# Design review: a minibinder against a Parcubacteria DUF4178 domain-containing protein

Target sequence: MKYNEVMKVGPGTVLLVNSELFQVLRVSGYKCRTASWLNLAARTSSGGEKVLELSDGDIRLWRQVFDLSGVSPATESVDYHGHHFEVDESRVRAKTVTRNVAGKDVQEDSVTSVYVDEKDESVLLSIETKGEKLFVWYSNKMVSPKNIKTSK

Starting binder, 71 residues: MKSVEEILEGYTVLSPFVFPFDDDNFIIVIFLEDEDGEKYVLLLTSDGNRVLAQDQEEKDEFVEKYFDELQ

Co-folded model of the target and the binder:
């Protein structure tokens, strides 16, 4: 697909992303002072949820991390599973609008800190508070729009 | 060739997912575990093809082949 076509994907759409099936469950628009971006949260054929983050022509793949040992949202660095992450963006505040398959719009505030592995700048950890919930996201992969397919 | 029911007899079904591409075309993904705790995935297509896989490469090849046939 082209990047602008991926931006138009709605809830319920099935994508093939690098040979993995993604069923989009919800689409979230994020807006902070300096930027806006789009998250496609999907159930995948590997079991579990992943996020395609669309920002400025780039698509980053995130997966949720559930082992929160050693993770704190208010630090300059995080040690996680033998990797040392240093803060890249701290406590970015965004307004979000999320649409799901049921068509309900949910507005929430998000606070996100992004960390980069000191040894590998392609590896990121994200700590997000959205509403009252805490999420930790891991990414080591960008996705080319050319590697995203749909049935039509 | 074994039926889906016959394939499933030796396994605990963990979770099934349906990936509907359009009204007529879908893949069903069924996560399975055997008595020894080994994990497998059964993939079923709407056109009657299937694979019982443990290896990620085998799963990827099956899914890619089905998508290529839809194009």

The site consists of target strands carrying the hydrophobic V14, L16 and L21, bordered by S19, the R43 to G47 stretch and the C-terminal K149 to K152. The starting binder meets it with F17, F19 and F21 on strand 1, I27 and F31 on strand 2, and D60, V63, E64, F67 and D68 on helix 2. All structures and binding effects here come from computation, not measurement.

## Design 1: F21→Y/F67→P

It seems that F21→Y/F67→P, placed in the starting binder, is highly unfavorable to predicted binding. Both phenylalanines lay against target L21 and S151, and the variant has no reliable pose. Proline, which removes a ring and tends to break helices, is the likelier cause.

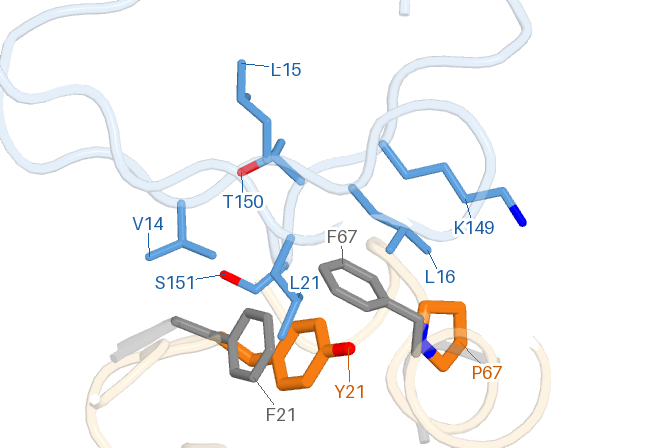
F21→Y/F67→P overlaid on the earlier pose, with old side chains gray, new ones orange and target residues, including L16, L21 and S151, blue. Each close-up shows one of several predicted models, with close polar atoms joined by dashes; a bond that most other predictions lack is treated as absent in the text.

## Design 2: Y11→F/F67→W

After Y11→F/F67→W, the binder is predicted to bind as before. Loop position 11 makes no lasting contact either way. The larger W67 keeps the partners of F67 and adds target L15, but binder F19 loses target V14, E64 its salt bridge to target K149, and Q71 its hydrogen bond to target T150. The changes may cancel out.

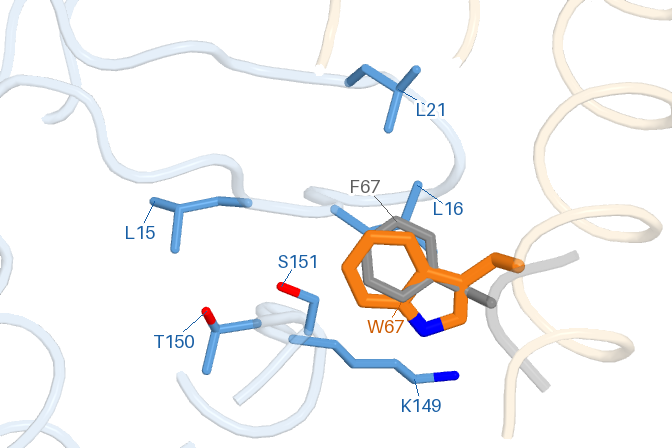
F67→W beside target L15, L16, L21 and K149 to S151.

## Design 3: F19→I/D60→Q

As a result of F19→I/D60→Q, predicted affinity is neither gained nor lost. Binder F19 spanned target V14, L21, F22, Q23, T44 and S45, whereas isoleucine reaches only V14 and L21. Q60 rests on target S19 as D60 did, and binder V29 picks up target S45. Covering the hydrophobic pair may be the essential job of position 19.

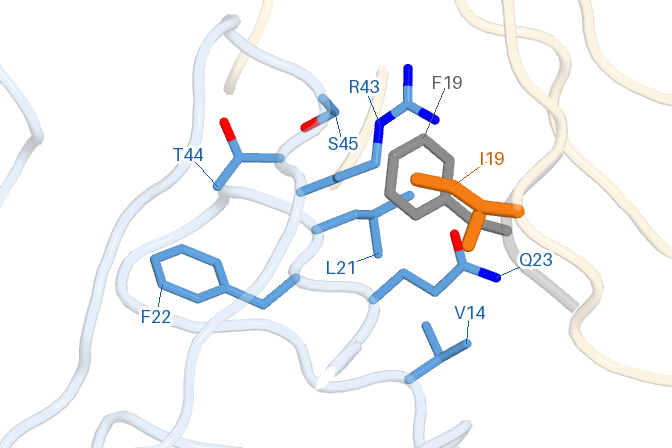
F19→I beside target V14, L21 to Q23 and R43 to S45.

## Design 4: F19→D/Q56→H

The expected effect of F19→D/Q56→H on affinity is severely detrimental. No dependable complex emerges. Binder Q56, on helix 2, only grazed target S46, so suspicion falls on the aspartate, which would put a charge against target V14 and L21.

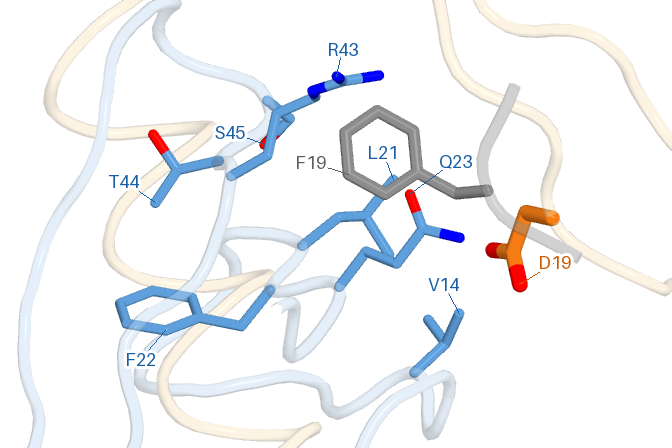
F19→D overlaid on the earlier pose, near target V14, L21 and T44.

## Design 5: D68→E

D68→E, placed in the running best, seems inconsequential for predicted binding. Binder D68 formed a salt bridge with target K149, while the longer glutamate finds no steady partner. That bridge appears dispensable, perhaps because binder E64 also pairs with the lysine.

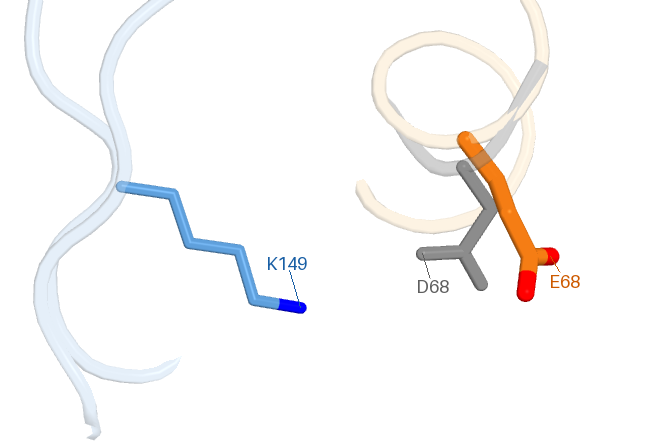
D68→E beside target K149.

## Design 6: F21→Y

After F21→Y, the binder is expected to bind about as tightly, though its pose shifts. Position 21 trades packing on target V14, L21 and S151 for a backbone-to-backbone hydrogen bond with K152, and binder S15 and P16 gain backbone hydrogen bonds to target R43. This tolerance points to proline as the problem in design 1. The starting binder remains the running best.

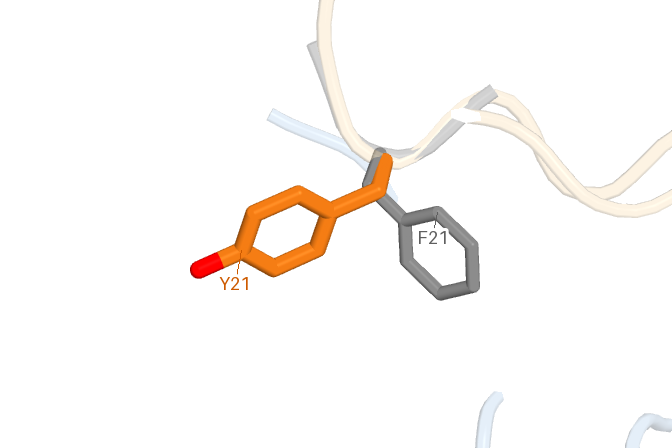
F21→Y, with the old binder overlaid on the new pose.

## Design 7: F21→L/F31→H

As a result of F21→L/F31→H, predicted affinity is gained, and this becomes the running best. The leucine keeps target V14, gives up target L21 and makes a backbone hydrogen bond to S151. Where F31 simply lay against target S46 and G47, H31 touches S46 and hydrogen-bonds to the backbone of S45. A polar ring plausibly suits this serine loop, though either mutation could account for the gain.

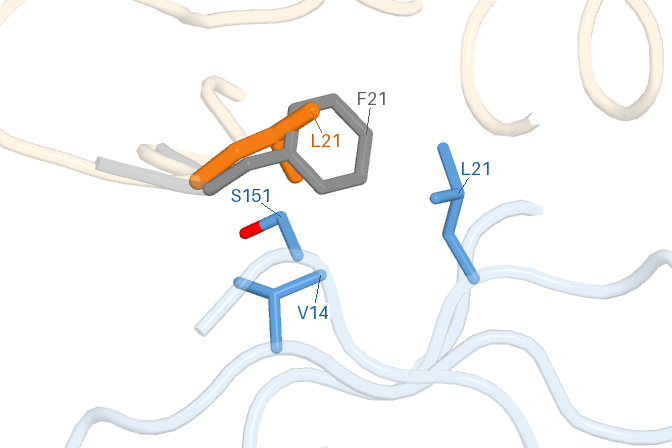
F21→L beside target V14, L21 and S151.

## Design 8: V18→R/F67→W

The computed effect of V18→R/F67→W on affinity is detrimental. On strand 1, V18 made a backbone hydrogen bond to target R43, while arginine merely brushes target Q23. W67 adds target L15 and S151, but binder F19 and L21 both lose target V14. Replacing a strand-favoring valine may unsettle its neighbors.

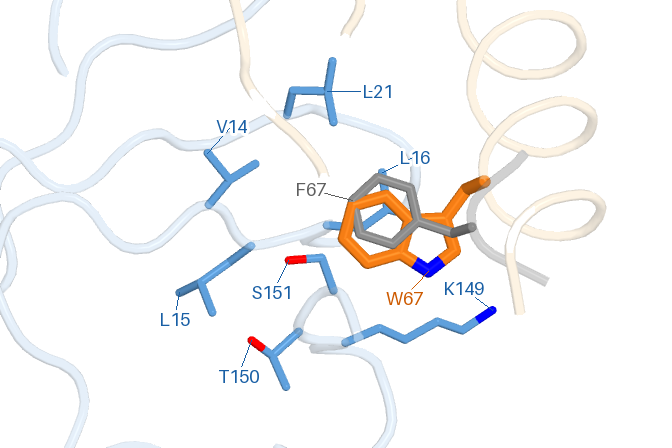
F67→W among target V14 to L16, L21 and K149 to S151.

## Design 9: D22→S/F67→W

It seems that D22→S/F67→W is favorable to predicted binding, and both mutations are carried forward. The broad indole extends position 67 to target V14, L15 and S151, although binder L21 lets go of target V14. Position 22, on strand 1, only skims the target's C-terminus before and after. Since tryptophan brought no gain in designs 2 and 8, either its value depends on context or the serine contributes in a way the contacts do not show.

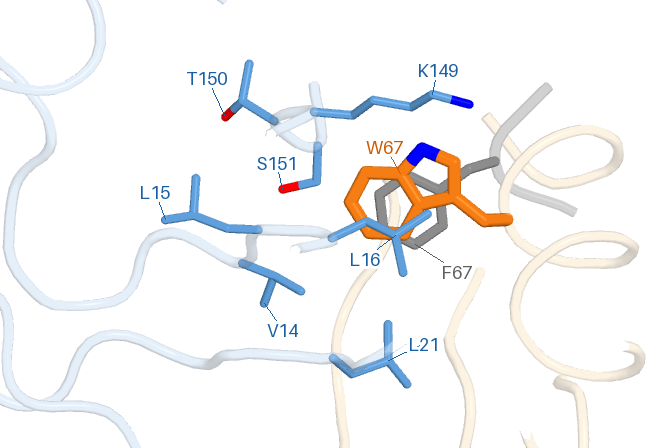
F67→W beside target V14, L15, L16, L21 and S151.

## Design 10: F19→Y/Q71→R

After F19→Y/Q71→R, the binder is predicted to bind more loosely. Tyrosine reaches target R43 and hydrogen-bonds to the backbone of T44, but gives up F22 and S45. The binder's last residue stays marginal as either glutamine or arginine. The hydroxyl's new bond may not repay the disturbed packing.

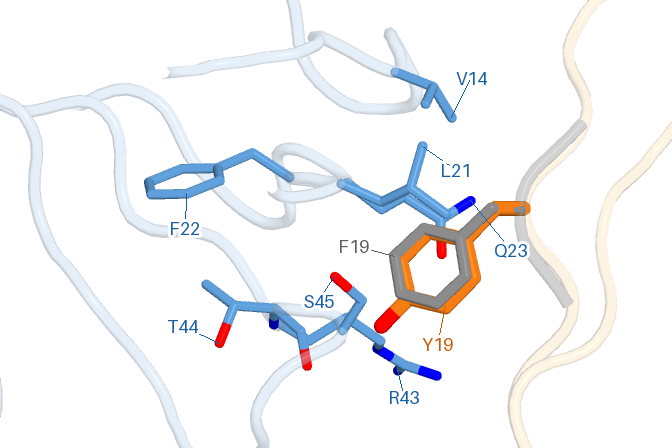
F19→Y beside target V14, L21 to Q23 and R43 to S45.

## Design 11: F17→Y/L21→M

As a result of F17→Y/L21→M, much predicted affinity is lost. Y17 leans on target R43 as F17 did, and M21 replaces glancing contacts with a backbone hydrogen bond to target S151. The cost may lie elsewhere: binder H31 and E64 lose their hydrogen bonds to the target backbone at S45 and S19, and W67 loses target V14.

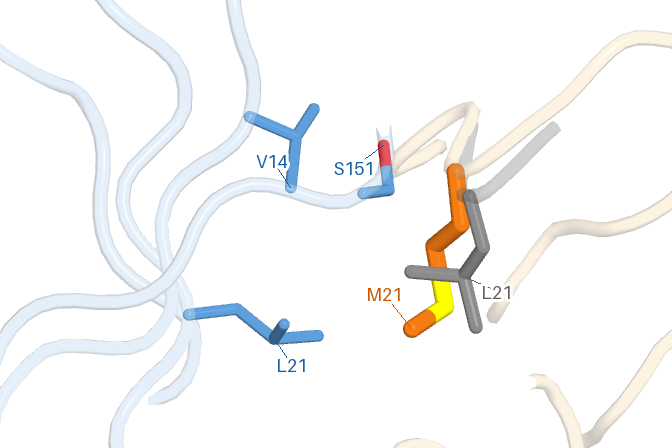
Binder L21→M beside target V14, L21 and S151.

## Design 12: F17→L

The expected effect of F17→L on affinity is beneficial, making this the running best. Leucine lies against target R43 just as phenylalanine did, so the contacts do not explain the gain. A smaller aliphatic side chain may simply fit better along the arginine.

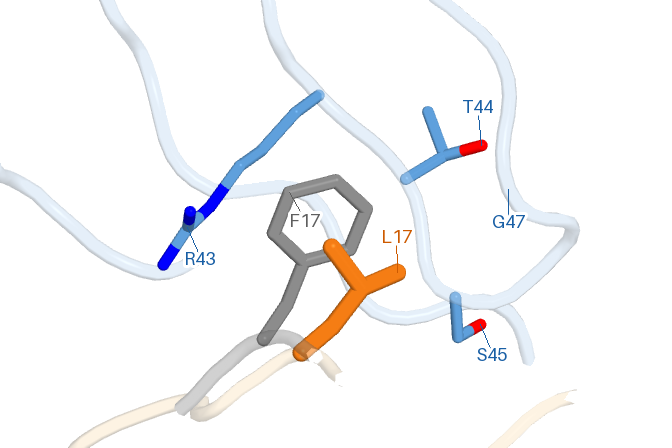
F17→L beside target R43, T44, S45 and G47.

## Design 13: F19→N/V63→T

It seems that F19→N/V63→T, placed in the running best, is strongly unfavorable to modelled binding. Binder F19 and V63 both covered target L21, from strand and helix respectively, and the variant cannot be placed with confidence. Polar replacements probably make poor partners for that leucine.

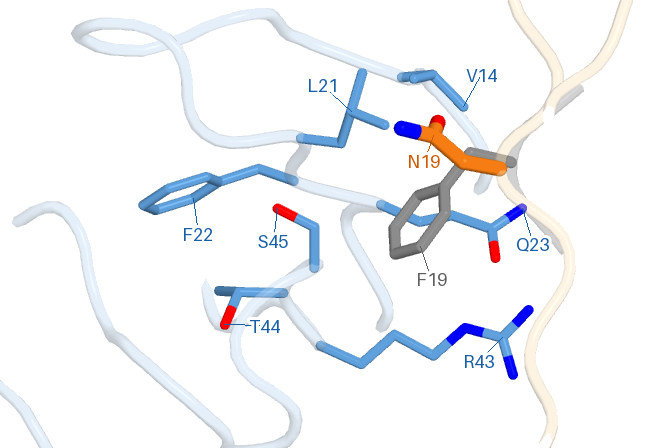
F19→N overlaid on the earlier pose, near target V14, L21 and Q23.

## Design 14: F19→Y/D68→Y

After F19→Y/D68→Y, the binder is expected to bind far more loosely, with no trustworthy pose. Tyrosine at 19 already accompanied a decline in design 10, and tyrosine at 68 removes an acid beside target K149. Design 5 tolerated losing that salt bridge, so lost charge or added bulk may matter more here.

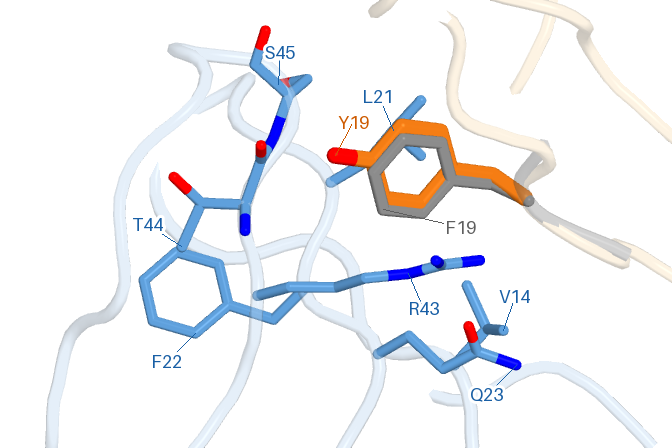
F19→Y overlaid on the earlier pose, near target V14, L21 and T44.

## Design 15: D23→N

As a result of D23→N, computed affinity falls sharply, and no convincing complex remains. Binder D23 sits in a loop without a steady target partner, so contacts offer no explanation. Its charge might support the loop's shape or help attract the target's basic residues.

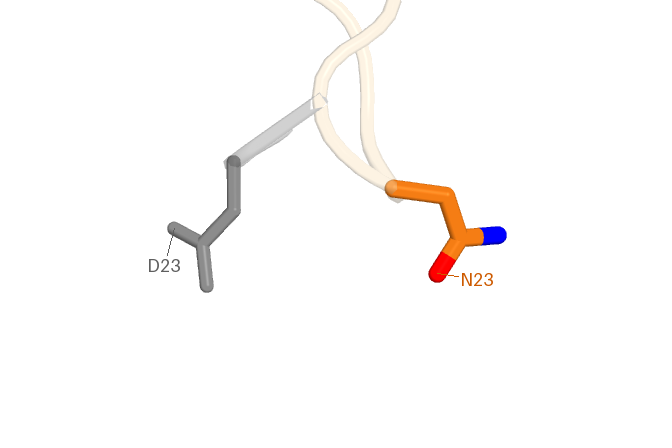
D23→N overlaid on the earlier pose.

## Design 16: Y11→F/F62→Y

From Y11→F/F62→Y, no effect on affinity is expected, and the running best stands. Neither loop position 11 nor helix position 62 engages the target steadily, before or after. Binder L21 regains target V14 and S151, and K59 hydrogen-bonds to target S46, perhaps offsetting contacts that E64 loses with target S19 and K149.

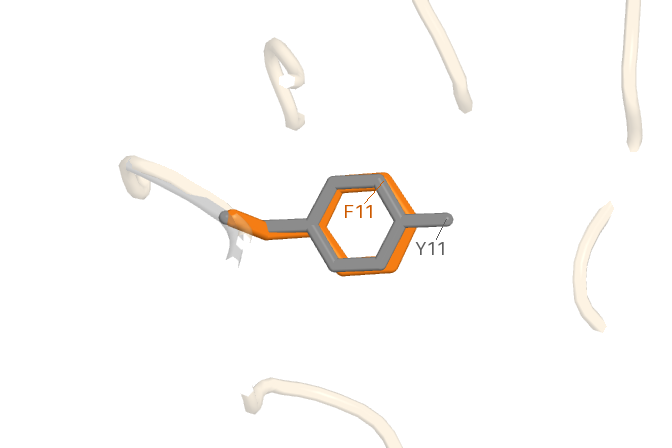
Close-up of Y11→F.

## Design 17: D23→N/K59→R

It seems that D23→N/K59→R is very unfavorable to predicted binding. Neither D23 nor K59, on helix 2, holds the target in the running best, and the variant's pose is uncertain. D23→N alone had a similar effect, so it is probably sufficient here, and arginine does not rescue it.

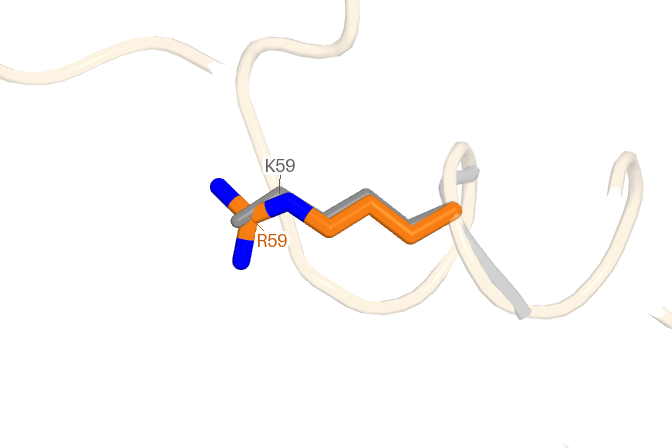
K59→R overlaid on the earlier pose.

## The overall best and what the target wants

Design 12 is the overall best. It carries F17→L/F21→L/D22→S/F31→H/F67→W and is predicted to bind far better than the starting binder, with a confidently modelled interface.

Final binder: MKSVEEILEGYTVLSPLVFPLSDDNFIIVIHLEDEDGEKYVLLLTSDGNRVLAQDQEEKDEFVEKYWDELQ

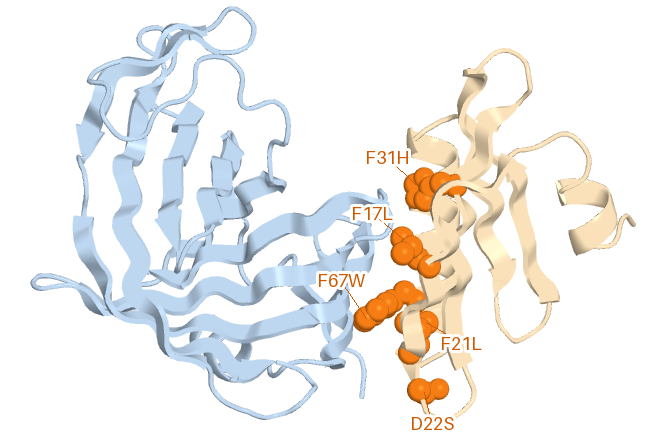
The final complex, with the target pale blue, the binder pale orange and side chains that differ from the start as orange spheres.

The predictions favor nonpolar cover for target V14, L16 and L21, supplied by binder F19, I27, V63 and W67. Position 19 suits phenylalanine and appears to tolerate isoleucine. Position 67 suits a large aromatic, though tryptophan accompanied a gain only alongside S22. At the edge, leucine is preferred to phenylalanine at binder position 17, against target R43, and binder L21 and H31 are favored as a pair.

Around that center, the predicted interface uses polar side chains: binder H31 bonds to the backbone of target S45, E64 engages target S19 and K149, and D68 adds an acid near K149, where glutamate also serves.

The predictions argue against asparagine in place of binder D23, despite its lack of target contacts. On the less direct evidence of paired mutations, they also disfavor aspartate, asparagine or tyrosine at 19, proline at 67, arginine at 18, and Y17 together with M21.